Side-chain requirements of a minibinder against a DUF503 domain-containing protein

The site on this DUF503 domain-containing protein, from an FCB group bacterium, posed a problem of mixed chemistry. Nonpolar side chains on a helix and a neighboring strand lay among charged and polar groups, so a binder had to cover the former without stripping the latter of water and leaving them unpaired.

Target sequence: MVVLVGEIQLHLPESSSLKDKRQVIKSLKERIGSRFNVSVAEVDFNELWQRSTVGIAVVSSAMDHAEEVMSKVVDFVERDGRAQVLDVIVEDR

Starting minibinder, 89 residues: SPDDRYGSPLFQSRRKLNLFAYNLSQDPNMGDAAKALHEMLAIAQKAETPAERAEVRREAEKLIAEFQGDPDLAKVVAELREFARLLAQ

Here is the predicted structure of the unmutated complex.
């Protein structure tokens, strides 16, 4: 069993309120959860209008598969277009 | 941790530019540079066709010309050059 965790650090330059940011982050979390077999949560900057860190956890039998899933989640967030990725930090657990 | 395993080389270059734009936006002396960089990055994020990517490359080269005389933007210029190179592939 492998557990891969990722932190995706985001900037939302067009967000003008906490409500605007939370609507985008809620949508991203729901769409990630529906498309990928992962756990997802906002894990930092919850109170900032233009920042968020989204945490991802992937459980798999193979590291190659976990890394592929993580890579696809990162691609999905980028292609969504409402948030800009500042950093991706990935660790196995 | 091999962070370059997650996303293409083009994504990694754009990510670094996103971070530069964010940091510039936090500096009151760099607001115009931050705005210009954010505008190019917004176009880049939406670009799908070869013609759209060529437009992004032209915008990146325009920013290189505007920024290259400022030593405080040297790292941004270096990454803009790499970004333009990747867009040409």
């Amino acid at each position: 069993m492998v557990v891969l965790v990722g932190e995706i650090q985001l900037h939302l330059p067009e967000s003008s309120s906490l409500k605007d940011k939370r609507q985008v982050i809620k949508s991203l979390k729901e769409r990630i959860g529906s498309r990928f077999n992962v756990s997802v949560a906002e894990v930092d900057f919850n109170e900032l209008w233009q920042r968020s860190t989204v945490g991802i956890a992937v459980v798999s039998s193979a590291m190659d598969h976990a890394e592929e899933v993580m890579s696809k989640v990162v691609d999905f967030v980028e292609r969504d277009g409402r948030a800009q990725v500042l950093d991706v930090i990935v660790e196995d657990r | 941790s091999p962070d370059d395993r997650y996303g293409s080389p083009l994504f990694q270059s754009r990510r670094k530019l996103n971070l530069f734009a964010y940091n510039l936006s936090q500096d009151p002396n760099m607001g115009d540079a931050a705005k210009a960089l954010h505008e190019m990055l917004a176009i880049a994020q939406k670009a799908e066709t070869p013609a759209e990517r060529a437009e992004v490359r032209r915008e990146a080269e325009k920013l290189i010309a505007e920024f290259q005389g400022d030593p405080d933007l040297a790292k941004v210029v270096a990454e803009l050059r790499e970004f333009a190179r990747l867009l040409a592939q």

All structures and effects on binding were a prediction model's estimates, and none was measured. Each mutant was made from the baseline, the best design up to that point, and its change was carried forward only if it ranked higher.

1. R5M replaced a binder loop arginine that formed a salt bridge with target E67. Engagement with the target was predicted to be roughly preserved, and the starting design remained the baseline. Methionine found no steady partner, while binder H38 gained contact with target P13. The salt bridge therefore seemed dispensable in this background, or its loss was offset.

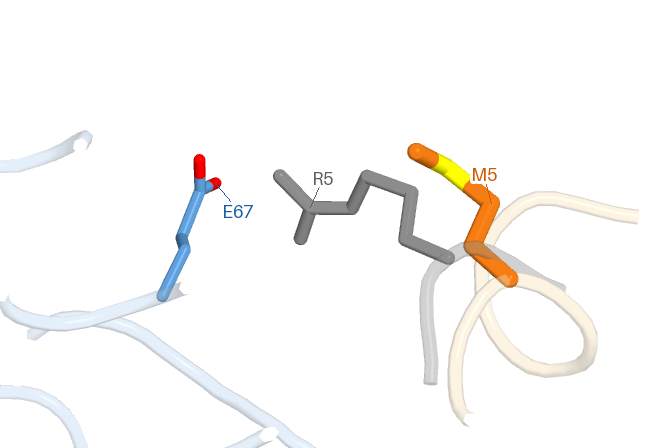
R5M near target E67, with the old side chain in gray, the new one in orange and target residues in blue. The close-ups each come from a single predicted structure, whose polar contacts are dashed; the description keeps to bonds found in a majority of the models.

2. F11R changed a phenylalanine in the binder's first helix that lay against target V74, E78 and V85. The modelled interaction was strengthened, and this mutant became the baseline. Arginine formed salt bridges with target D75 and E78 and still rested against E78. Pairing with these acids apparently outweighed the nearby positive charge of target R79 and the contacts lost elsewhere: binder R15 no longer packed against target L86 and D87, and binder Y22 lost its hydrogen bond to target R51.

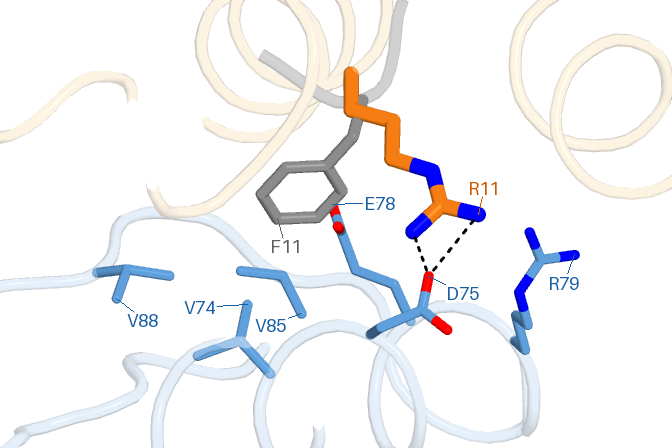
F11R with target V74, D75, E78, R79 and V85.

3. Y6N altered the binder loop tyrosine that covered target M70, S71 and V90. Compared with the baseline, the mutant showed a large loss of predicted affinity. Asparagine made no lasting contact, and the binder shifted, bringing its D4 near the like-charged target E67. A small amide probably could not replace the ring's broad packing surface.

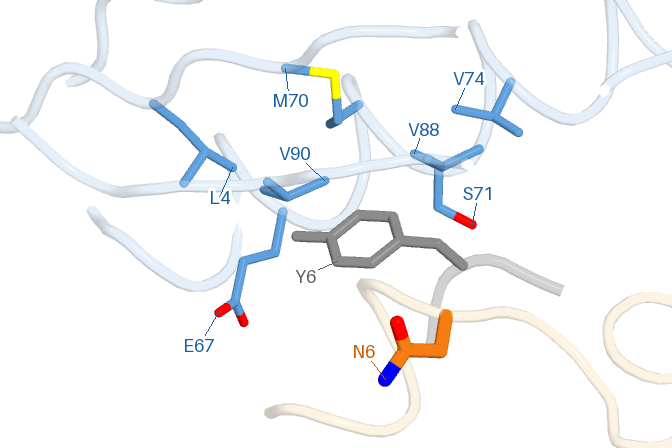
Y6N with target E67, M70, S71 and V90.

4. R15I changed a first-helix arginine that, in this baseline, paired with target E78 and lay against target V85 and V88. The computed verdict was strongly destabilizing for binding. The mutant could not be placed reliably on the target, so its contacts were unknown. Isoleucine offered nonpolar surface but presumably lacked the necessary reach and charge.

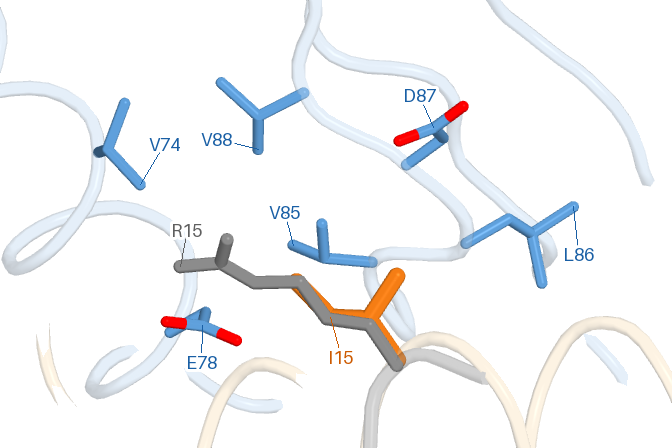
R15I laid onto the baseline pose, with target E78, V85 and V88.

5. L19D put an acid in place of the first-helix leucine that touched target L86. Engagement was predicted to be severely impaired, and no dependable binding arrangement emerged. A carboxylate facing a leucine would probably give up hydration without gaining a polar partner.

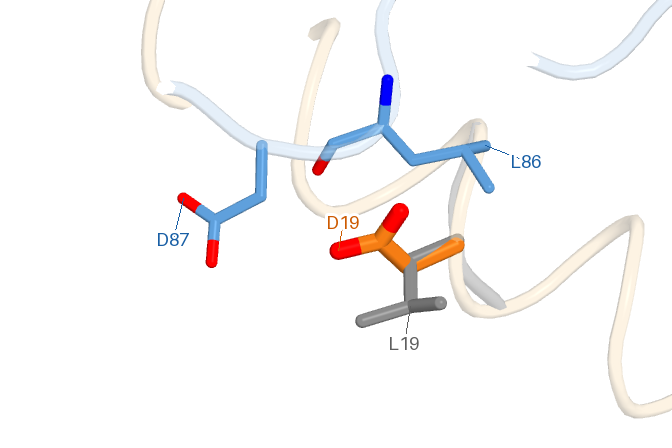
L19D superimposed on the baseline pose, with target L86 and D87.

6. Y6R exchanged the binder ring over target M70, S71 and V90 for a flexible cation. In this mutant the modelled interaction was greatly weakened. Arginine paired with target D87 instead, and the pose moved, placing binder R5 by target V90 and D92 and binder D4 near target E67. New salt bridges apparently did not compensate for removing tyrosine from its largely nonpolar patch.

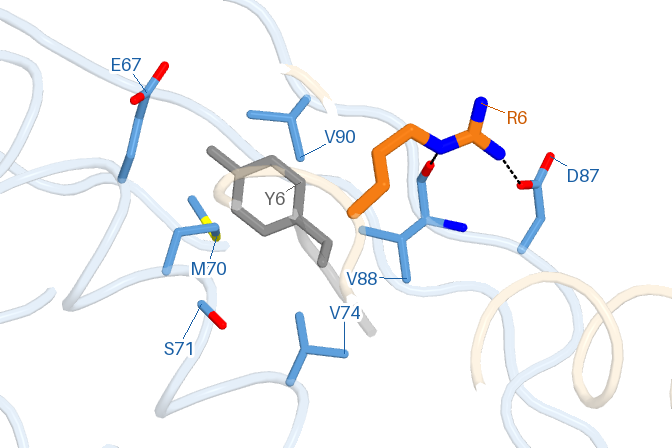
Y6R with target M70, S71, D87 and V90.

7. A42K lengthened an alanine in the binder's second helix that had no consistent target contact. Relative to the baseline, predicted affinity rose, and the change was carried forward alongside F11R. Lysine formed a salt bridge with E14 in a target loop. The gain likely came from reaching an acid beyond alanine's range without sacrificing an existing contact.

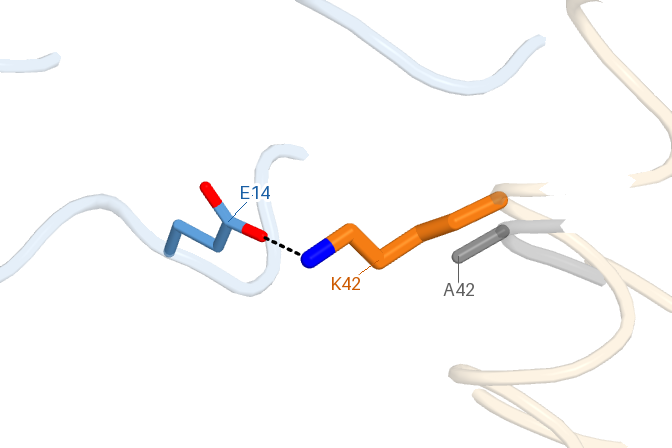
A42K with target E14.

8. R15E reversed the charge of the binder arginine that met target E78, V85 and V88. The change was computed to be highly destabilizing for binding, and the complex had no trustworthy geometry. Loss of the salt bridge was a plausible cause, perhaps compounded by repulsion between the new glutamate and target E78.

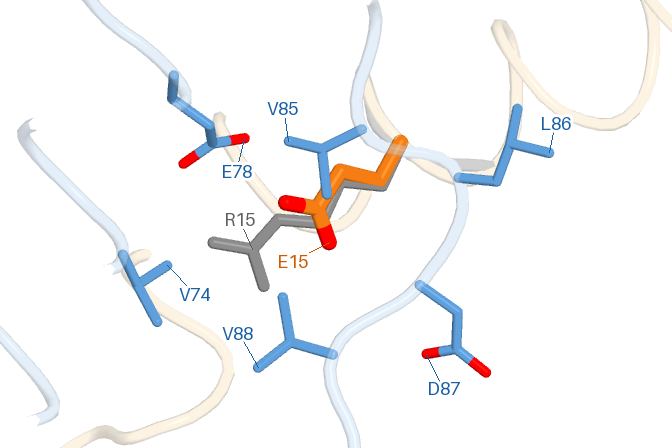
R15E laid onto the baseline pose, with target E78, V85, D87 and V88.

9. Y6L substituted an aliphatic side chain for the loop tyrosine lying on target M70, S71 and V90. With this change, engagement was expected to be much poorer. Leucine touched target V88 instead, while binder Y22 gained contact with target L86. Hydrophobicity alone seemed insufficient without the shape to span the original patch.

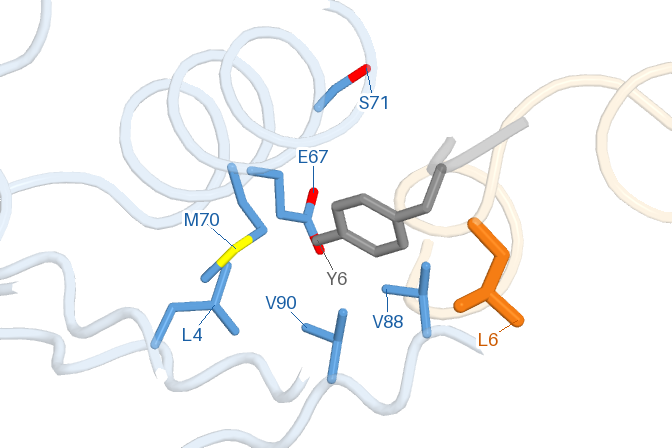
Y6L with target M70, S71, V88 and V90.

10. Y6H put a smaller aromatic ring at the same binder position, facing target M70, S71 and V90. The predicted interaction was sharply weakened. Histidine kept those partners, although binder R5 lost a backbone hydrogen bond to target S71. The contacts explained the size of the loss poorly, but a smaller, more polar ring may have packed less well and supported the loop differently.

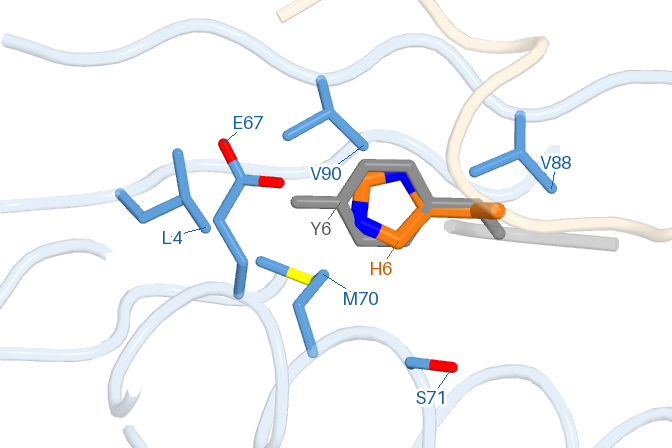
Y6H with target M70, S71 and V90.

11. H38R replaced a second-helix histidine that rested on target P13. Against the baseline, the mutant showed a steep fall in predicted affinity. Arginine still touched the proline, but binder R5 lost its backbone hydrogen bond to target S71, and binder N18 its packing against target Q84. The longer side chain may have disturbed the binder's seating, though the local contact offered no explanation.

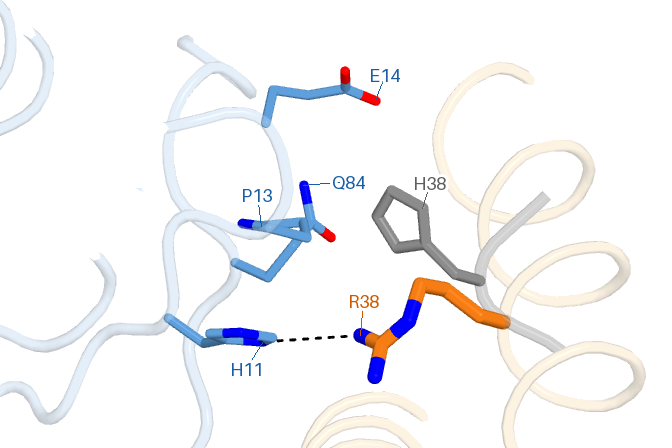
H38R with target H11, P13, E14 and Q84.

12. R15F introduced an aromatic ring where the binder's arginine bridged to target E78 and lay across target V85 and V88. The prediction was a major destabilization of binding, with no well-defined docking position. As with isoleucine and glutamate, the likely deficit was arginine's combination of a long packing surface and a positive tip.

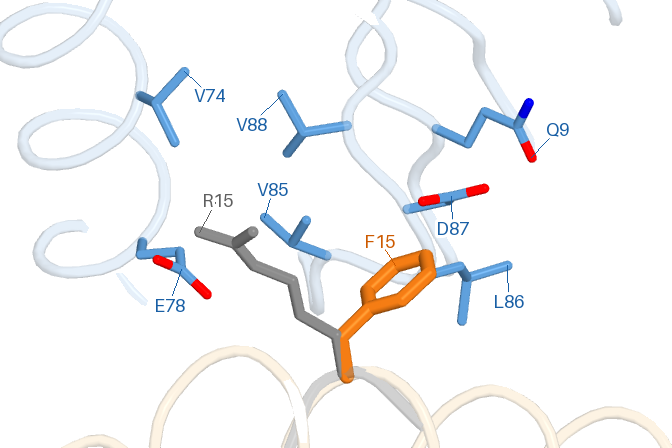
R15F overlaid on the baseline pose, with target E78, V85 and V88.

13. R5E reversed the charge of the binder loop residue that packed and paired with target E67 and made a backbone hydrogen bond to target S71. Engagement was predicted to suffer greatly. Glutamate held no steady contact with the target. Since methionine had also lost contact at little cost, albeit in an earlier background, repulsion from target E67 was a likelier cause than the missing salt bridge alone.

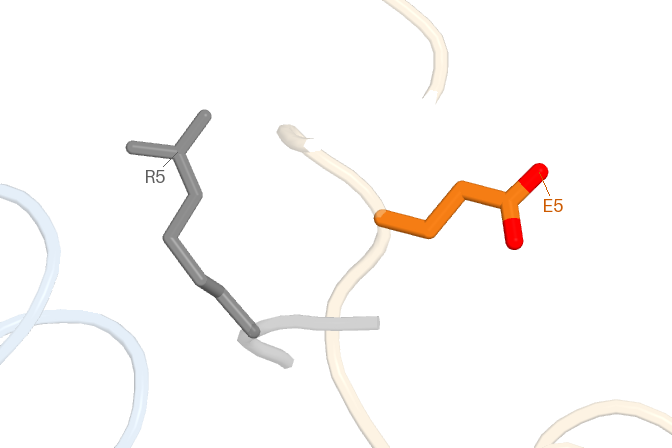
R5E with the old binder laid onto the new pose and no target residue near enough to be drawn.

14. N18Y enlarged a first-helix asparagine that touched target Q84 and hydrogen-bonded to the backbone of target V85. The modelled interaction was much weaker. Tyrosine stayed against Q84 but lacked the hydrogen bond. Elsewhere, binder Y6 and Y22 gained packing, while binder R5 and Q45 lost contacts with target S71 and G81, respectively. The short amide probably met the strand backbone at a spacing that a bulky ring could not reproduce.

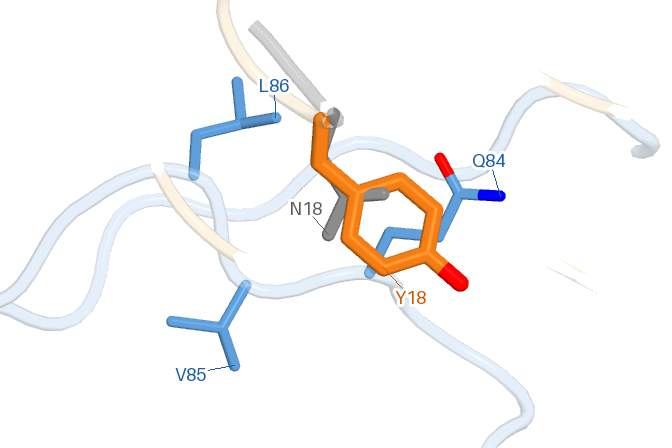
N18Y with target Q84, V85 and L86.

15. Y6I placed a beta-branched residue where the binder's tyrosine met target M70, S71 and V90. Predicted affinity fell far below that of the baseline. Isoleucine touched target S71, V74, V88 and V90 but missed M70, and binder R5 lost its salt bridge and backbone hydrogen bond. Together with the other substitutions here, this suggested that tyrosine's particular fit mattered more than nonpolar contact in general.

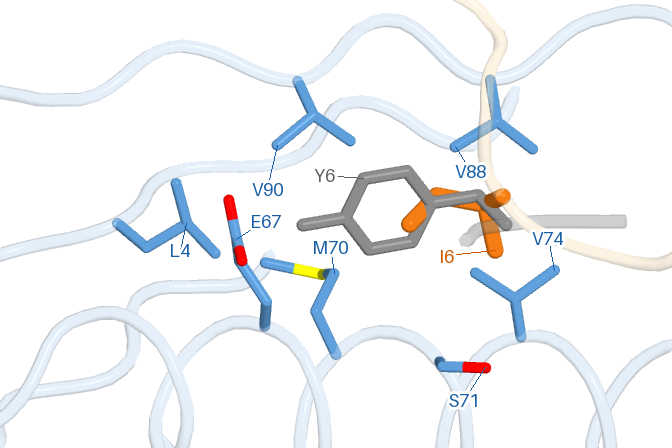
Y6I with target M70, S71, V74, V88 and V90.

16. Q45D changed a second-helix glutamine that hydrogen-bonded to the backbone of target E78 and lay against target G81. The computed effect on binding was severely destabilizing, and the binder's placement was left uncertain. Aspartate, shorter and unable to donate a side-chain hydrogen bond, probably forfeited the backbone contact while bringing negative charge toward an acidic region.

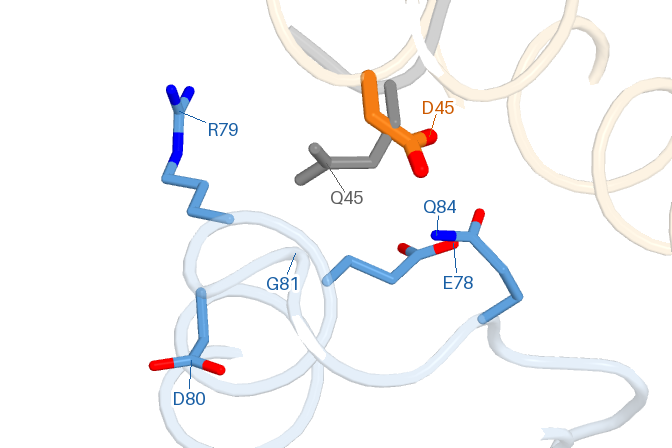
Q45D laid onto the baseline pose, with target E78, D80 and G81.

17. Q45K put an amine in place of the same binder amide, beside target E78 and G81. Engagement was predicted to be impaired, though less than with aspartate. Lysine hydrogen-bonded to the backbone of target G81 instead of E78. Retaining a long donor may have limited the damage without reproducing glutamine's fit.

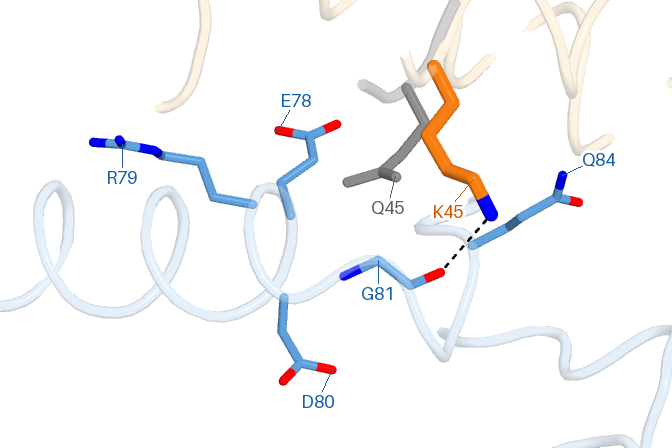
Q45K with target E78, R79, D80 and G81.

18. A21L enlarged a first-helix alanine that had no regular contact with the target. The modelled interaction was strengthened, and the change was kept. Leucine only grazed target P13 and Q84, while binder H38 gained contact with target E14. It may have filled space at the rim or helped settle that histidine, but such light contacts left the cause uncertain.

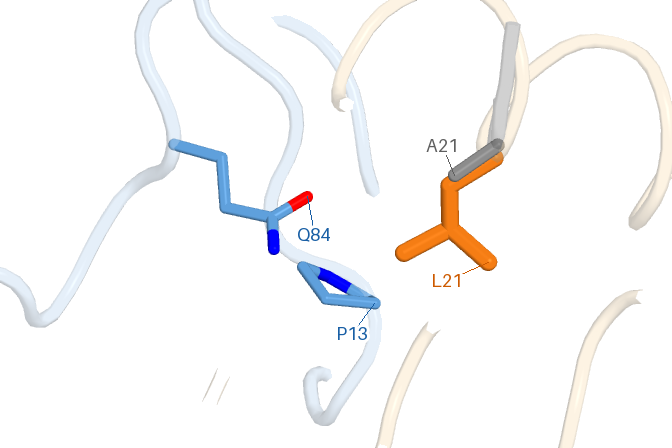
A21L with target P13 and Q84.

The best design overall combined F11R, A21L and A42K. Its predicted binding ranked far above that of the start, and its interface was modelled with confidence.

Final sequence: SPDDRYGSPLRQSRRKLNLFLYNLSQDPNMGDAAKALHEMLKIAQKAETPAERAEVRREAEKLIAEFQGDPDLAKVVAELREFARLLAQ

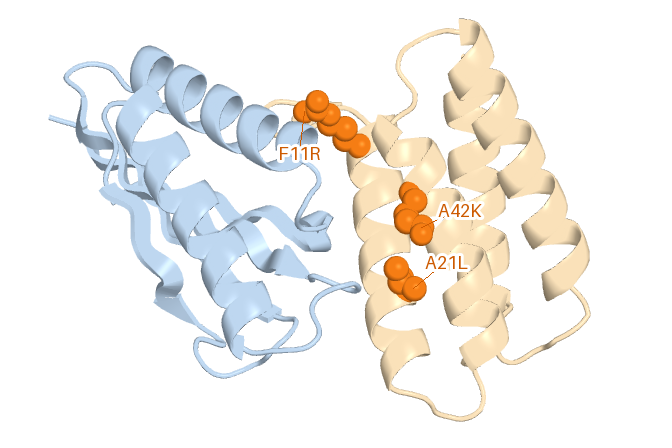
The whole final complex, with the target in pale blue, the binder in pale orange and the side chains changed by F11R, A21L and A42K as orange spheres.

Taken together, the predictions favored long, positive binder side chains aimed at the target's acids: R11 at D75 and E78, R15 at E78, and K42 at E14. Binder R5 paired with target E67, although methionine was tolerated there in the starting design. For packing, they favored binder Y6 over target M70, S71 and V90, binder L19 against target L86, binder H38 against target P13, and leucine at binder position 21 on the rim. The target's backbone was best met by the neutral amides of binder N18 and Q45. The predictions disfavored acids at binder positions 5, 15, 19 and 45, a bulky ring at 18, and every tested replacement of Y6 or R15. Added positive charge was favored at binder positions 11 and 42, but not at 6, 38 or 45, where it displaced a ring or amide that appeared to fit already.